Designing a minibinder against an actinomycete hydrolase

We begin with a 68-residue minibinder set against a hydrolase from Actinomycetes. Every structure and binding effect described here is a computer prediction, not a measurement.

Target: MFWSCATCGVEHDATPEVCSICADERQWVPREGQLWTTLEQLAADGMRSQTEFLEEGLIAVGATPRFGIGQQAKLVVTGAGNLLWDPCGFLDDAAVAAVAARGPVIGIAASHPHMFGAQVEWSRRLGDVPVYVNAADAEWVRRPDPVIQHWSGTLQLADGLTLVQVGGHFPGNAVAHWGDGADG

Starting design: HYRNYNGSYVLFLVIAALLVPAKYPDITLSEEDADRMVELFERGEYAKLGELIDRVDRELVERIRRAQ

The binder's second strand pairs with a target strand, with backbone hydrogen bonds from binder Y9 and L11 to target W178 and A176. Binder L11 rests against target K74, W85 and W178, while binder V10, F12 and F41 gather around target V175. The binder's first and third helices reach the target loops bearing W28, M115 and H169. In each round, the parent sequence is the best design so far, and all mutations are in the binder.

Round 1. I64->V, within the binder's third helix, has a neutral predicted influence on binding. Isoleucine leans on target W28, whereas the shorter valine makes no lasting contact, so this touch seems dispensable. The parent sequence stays.

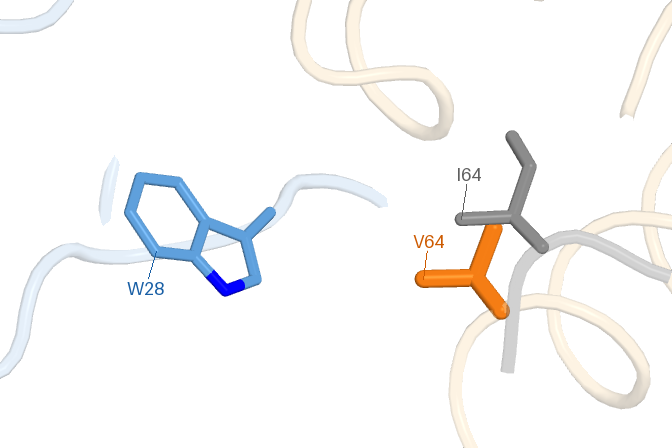
I64->V near target W28, with the old side chain in gray, the new one in orange and target residues in blue. Each close-up shows one of several predicted models, with close polar atoms joined by dashes; only those that persist from model to model count as bonds in the text.

Round 2. The binder with N4->R and Y9->R is expected to bind more avidly than the parent sequence. In the first strand, N4 has no stable partner, but R4 forms salt bridges with target E55 and D180. R9 preserves the strand pairing, replaces tyrosine's hydrogen bond to target E55 with a salt bridge, and hydrogen-bonds to the backbone of target E56. Positive charge plausibly suits this acidic patch, though we cannot divide the credit. Both mutations are carried forward.

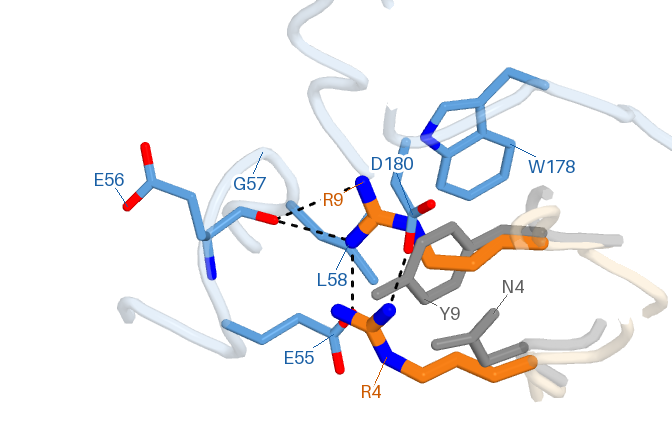
Y9->R and N4->R with target E55, E56, W178 and D180.

Round 3. Should the binder carry V10->L, its predicted affinity rises. From the second strand, valine touches only target V175, while leucine also reaches target H177. The longer nonpolar side chain probably covers this face of the target strand better. L10 joins the parent sequence.

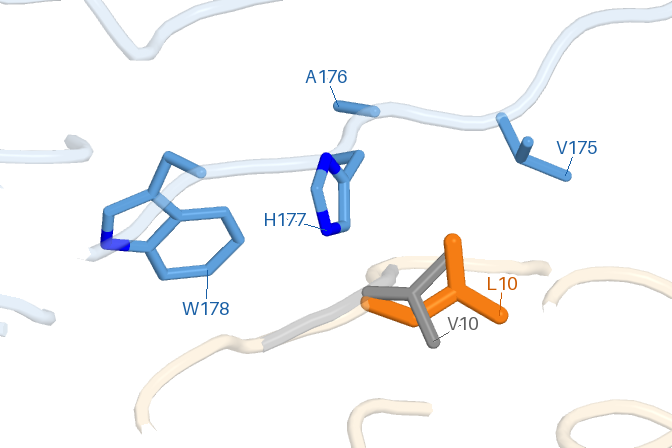
V10->L beside target V175 and H177.

Round 4. What V14->L produces in the model is essentially unaltered binding. Neither side chain at this loop position holds on to the target. Next door, binder I15 slips off target I69 and H112, while binder L18 picks up target I69, with no evident net effect. V14 stays.

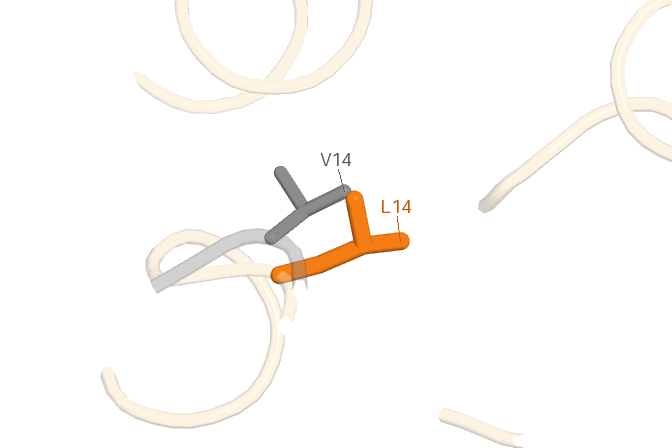
V14->L, with no target residue close enough to draw.

Round 5. Together, L10->I, L13->A and V61->L are predicted to disfavor binding. I10 keeps target H177 but loses target V175. In the loop after the strand, L13 lies against target H112 and M115, whereas alanine only grazes the surface. L61, in the third helix, gains target W28. The lost packing may outweigh that gain, but no single mutation can be blamed. None is kept.

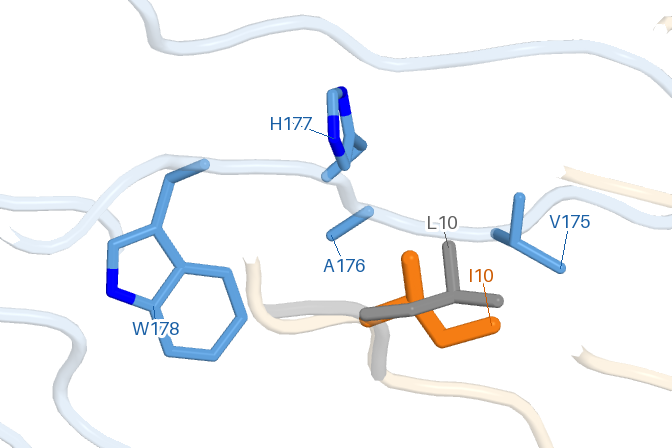
L10->I beside target V175 and H177.

Round 6. The binder with R9->E and F41->N is expected to bind far less avidly than the parent sequence. The model cannot place it reliably, so we can reason only from the old contacts. Glutamate puts a negative charge where arginine pairs with target E55. Asparagine replaces the second-helix ring that covers target V164, V175 and H177 with a small polar group. Either could be costly, and both are discarded.

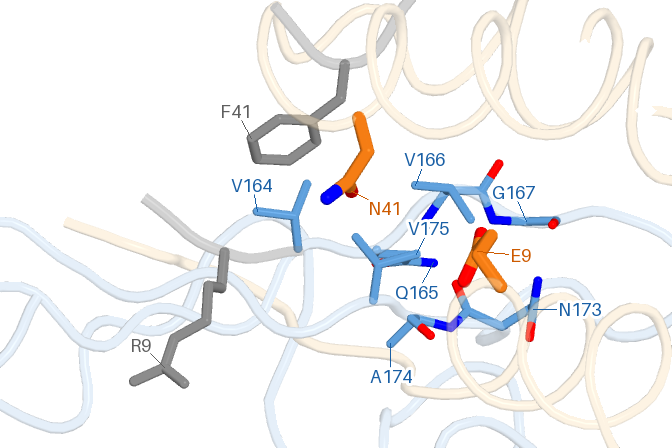
R9->E and F41->N, laid onto the earlier design's pose, with target V164, V166 and V175 among the residues drawn.

Round 7. With L10->V and V61->I, computed affinity falls. Returning to valine gives up target H177, while I61 gains target W28. Round 3 tests the same exchange at position 10 alone, which makes L10->V the likelier cause. The parent sequence is unchanged.

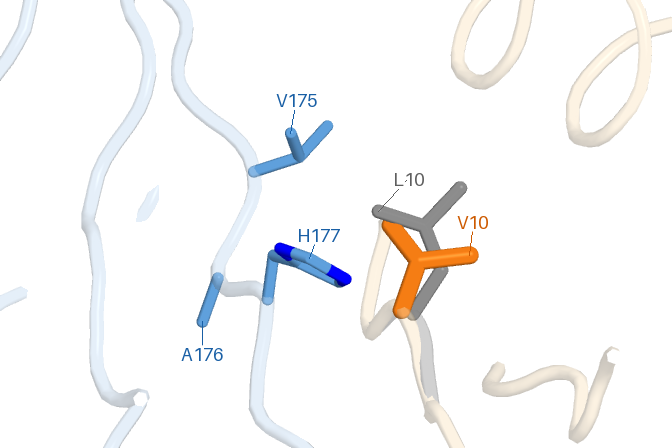
L10->V beside target V175 and H177.

Round 8. I15->E, K48->R and V61->L leave predicted binding about where it is. In the first helix, E15 retains isoleucine's packing on target I69, H112 and H114 and adds hydrogen bonds to target H112, H114 and H169. L61 touches target W28, and position 48 stays clear of the target. A carboxylate is a natural partner for histidines, so the contacts do not explain the lack of gain. The set is dropped.

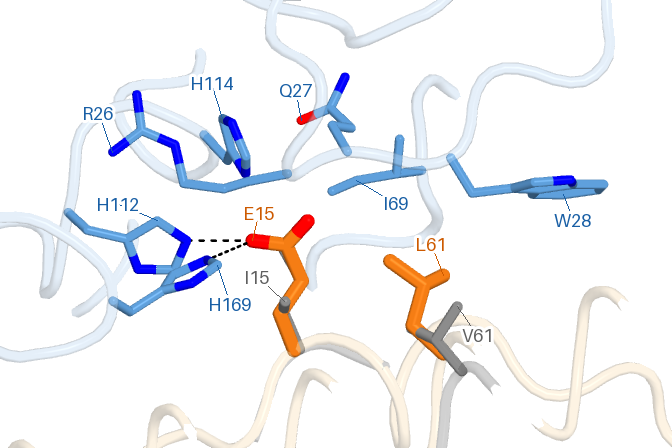
I15->E and V61->L with target W28, H112, H114 and H169.

Round 9. L10->I, L11->W and F12->M, all within the pairing strand, disfavor binding in the prediction. I10 loses target H177, while W11 and M12 keep their predecessors' partners. The whole binder shifts, however, and its I15 leaves target I69, H112 and H114. Perhaps the reshaped strand, with its bulky tryptophan, cannot settle in the same place. We retain the parent sequence.

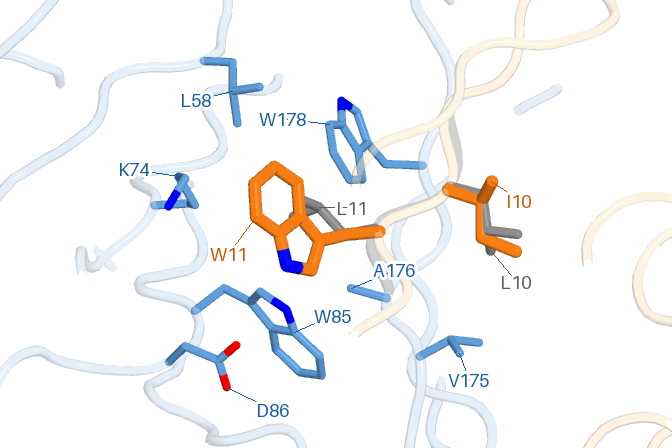
L11->W and L10->I with target K74, W85, V175 and W178.

Round 10. The binder with L13->S, I15->E and L18->E is predicted to bind more avidly than the parent sequence. S13 only brushes target H112 and M115, where leucine packs. E15 again hydrogen-bonds to target H112, H114 and H169. E18 gives up leucine's contacts with target Q71 and M115 and sits near the like-charged target D86, normally a liability. Since E15 brings no gain in round 8, its company may matter: a small polar neighbor could help it settle among the histidines. No variant isolates this, and all three are carried forward.

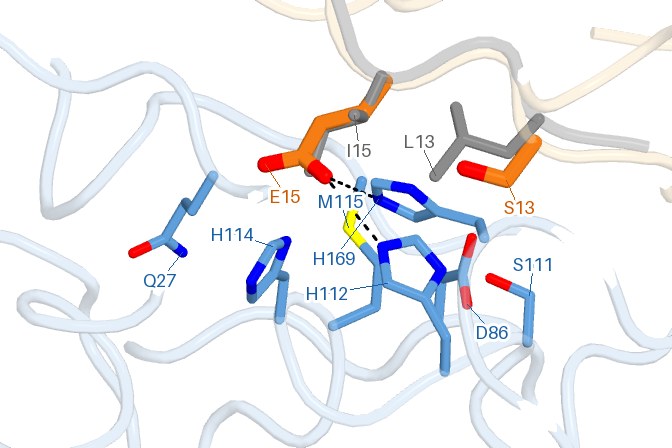
I15->E and L13->S with target D86, H112, H114 and H169.

Round 11. Should the binder carry E42->R and V61->L, its modelled affinity holds steady. Position 42, in the second helix, has no lasting target contact either way. V61 by now touches target W28, and leucine trades this for target R26, apparently an even exchange. Neither mutation is adopted.

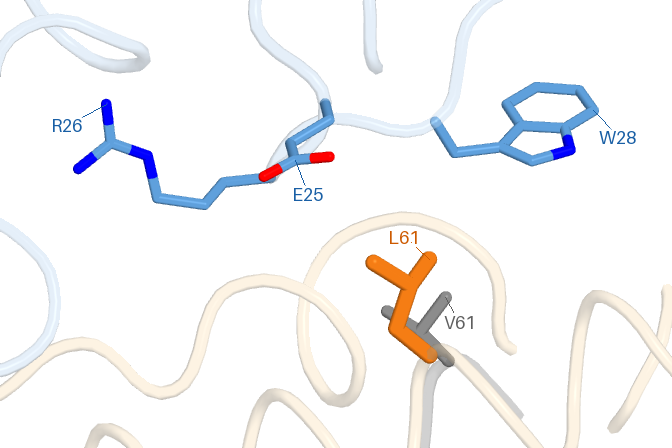
V61->L near target R26 and W28.

Round 12. What V20->A and V61->L produce is about the same predicted binding. Alanine, in the loop after the first helix, loses valine's contact with target W28, while position 61 keeps its own. As in round 1, trimming a side chain beside this tryptophan seems to cost little. The parent sequence stands.

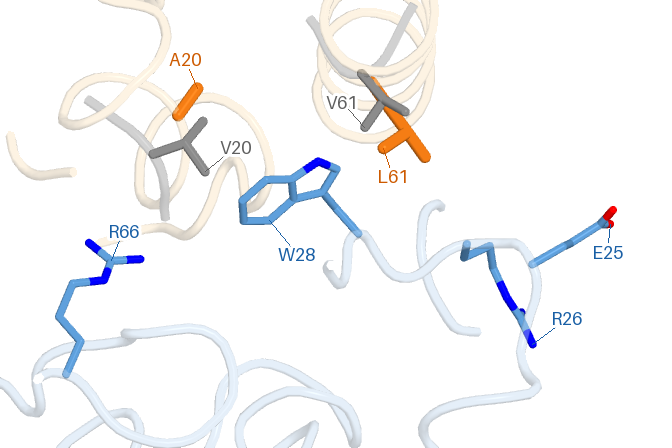
V61->L and V20->A near target R26 and W28.

Round 13. V14->L with V20->A has a neutral computed influence on binding. Position 14 again stays off the target, and A20 again releases target W28. Binder S13 gains a hydrogen bond to target W85, while binder E15 loses target M115, changes that may offset each other. Neither mutation is kept.

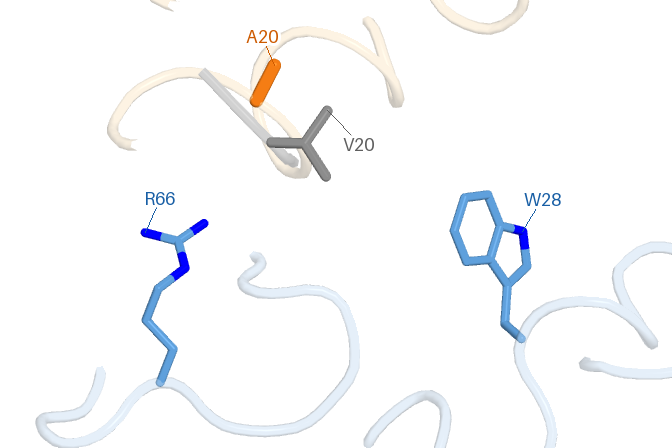
V20->A near target W28 and R66.

Round 14. The binder with L10->F and E15->Q is expected to bind less avidly than the parent sequence. Phenylalanine lies on target H177 instead of target V175, and binder Y5 and S8 lose their hold on that histidine, perhaps crowded out. Uncharged Q15 still hydrogen-bonds to target H112, but no longer to target H114 or H169. Either change could account for the loss, and both are dropped.

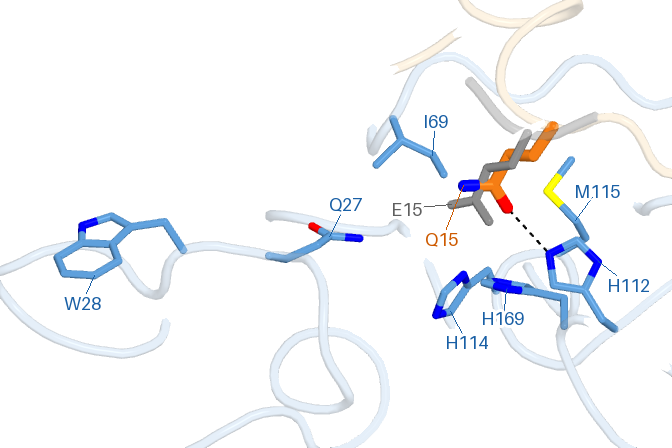
E15->Q with target H112, H114 and H169.

Round 15. With G7->K, L11->F and L49->W, predicted affinity falls sharply. K7, in the loop between the strands, adds a salt bridge to target D183. F11 extends leucine's contacts to target L58 and V76, and W49, in the third helix, touches target V175 as well as V166. Binder R9 loses a salt bridge to target D180, but the contacts hardly explain so large a drop. Crowding by the larger rings, or losing glycine's flexibility in the turn, may be responsible. None is retained.

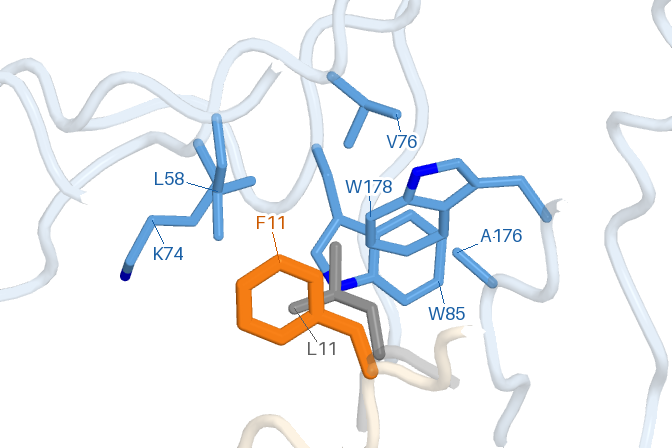
L11->F with target L58, K74, V76, W85 and W178.

Round 16. What Y5->E produces is weaker predicted binding. In the parent sequence, this first-strand tyrosine rests against target H177 and hydrogen-bonds to it, while glutamate finds no lasting partner. Binder R4 and G7 also let go of target D180, possibly because the added negative charge unsettles the hairpin near that acid. Y5 stays.

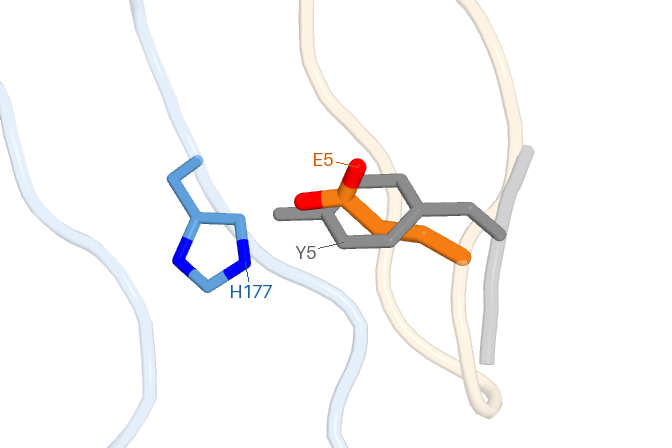
Y5->E beside target H177.

The best design overall comes from round 10 and carries N4->R, Y9->R, V10->L, L13->S, I15->E and L18->E. It is predicted to bind far better than the starting design, with a confidently modelled interface.

Final design: HYRRYNGSRLLFSVEAAELVPAKYPDITLSEEDADRMVELFERGEYAKLGELIDRVDRELVERIRRAQ

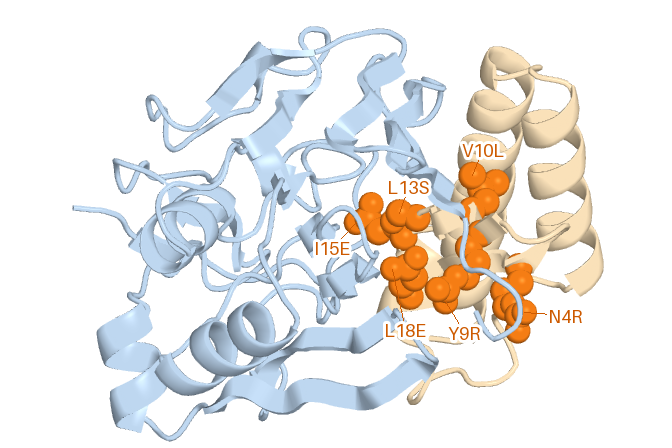
The whole final complex, with the target in pale blue, the binder in pale orange and side chains that differ from the start as orange spheres.

What does this target want? The predictions favor a binder strand paired with target A176 and W178, with leucine at binder position 10 beside target V175, and tyrosine at binder position 5 against target H177. Each has support from a single mutation. Combined mutations favor arginines at binder positions 4 and 9, facing target E55 and D180, and glutamate at binder position 15 among the target's histidines, accompanied by binder S13 and E18. They also argue for keeping binder L11 and F41 as nonpolar anchors.

The predictions disfavor replacing binder Y5 with an acid or shortening binder L10. Less certainly, they warn against an acid at binder position 9, a polar residue at 41, or large rings at 10, 11 and 49. The binder substitutions tried at 14, 42 and 48, and around target W28, show no clear predicted benefit.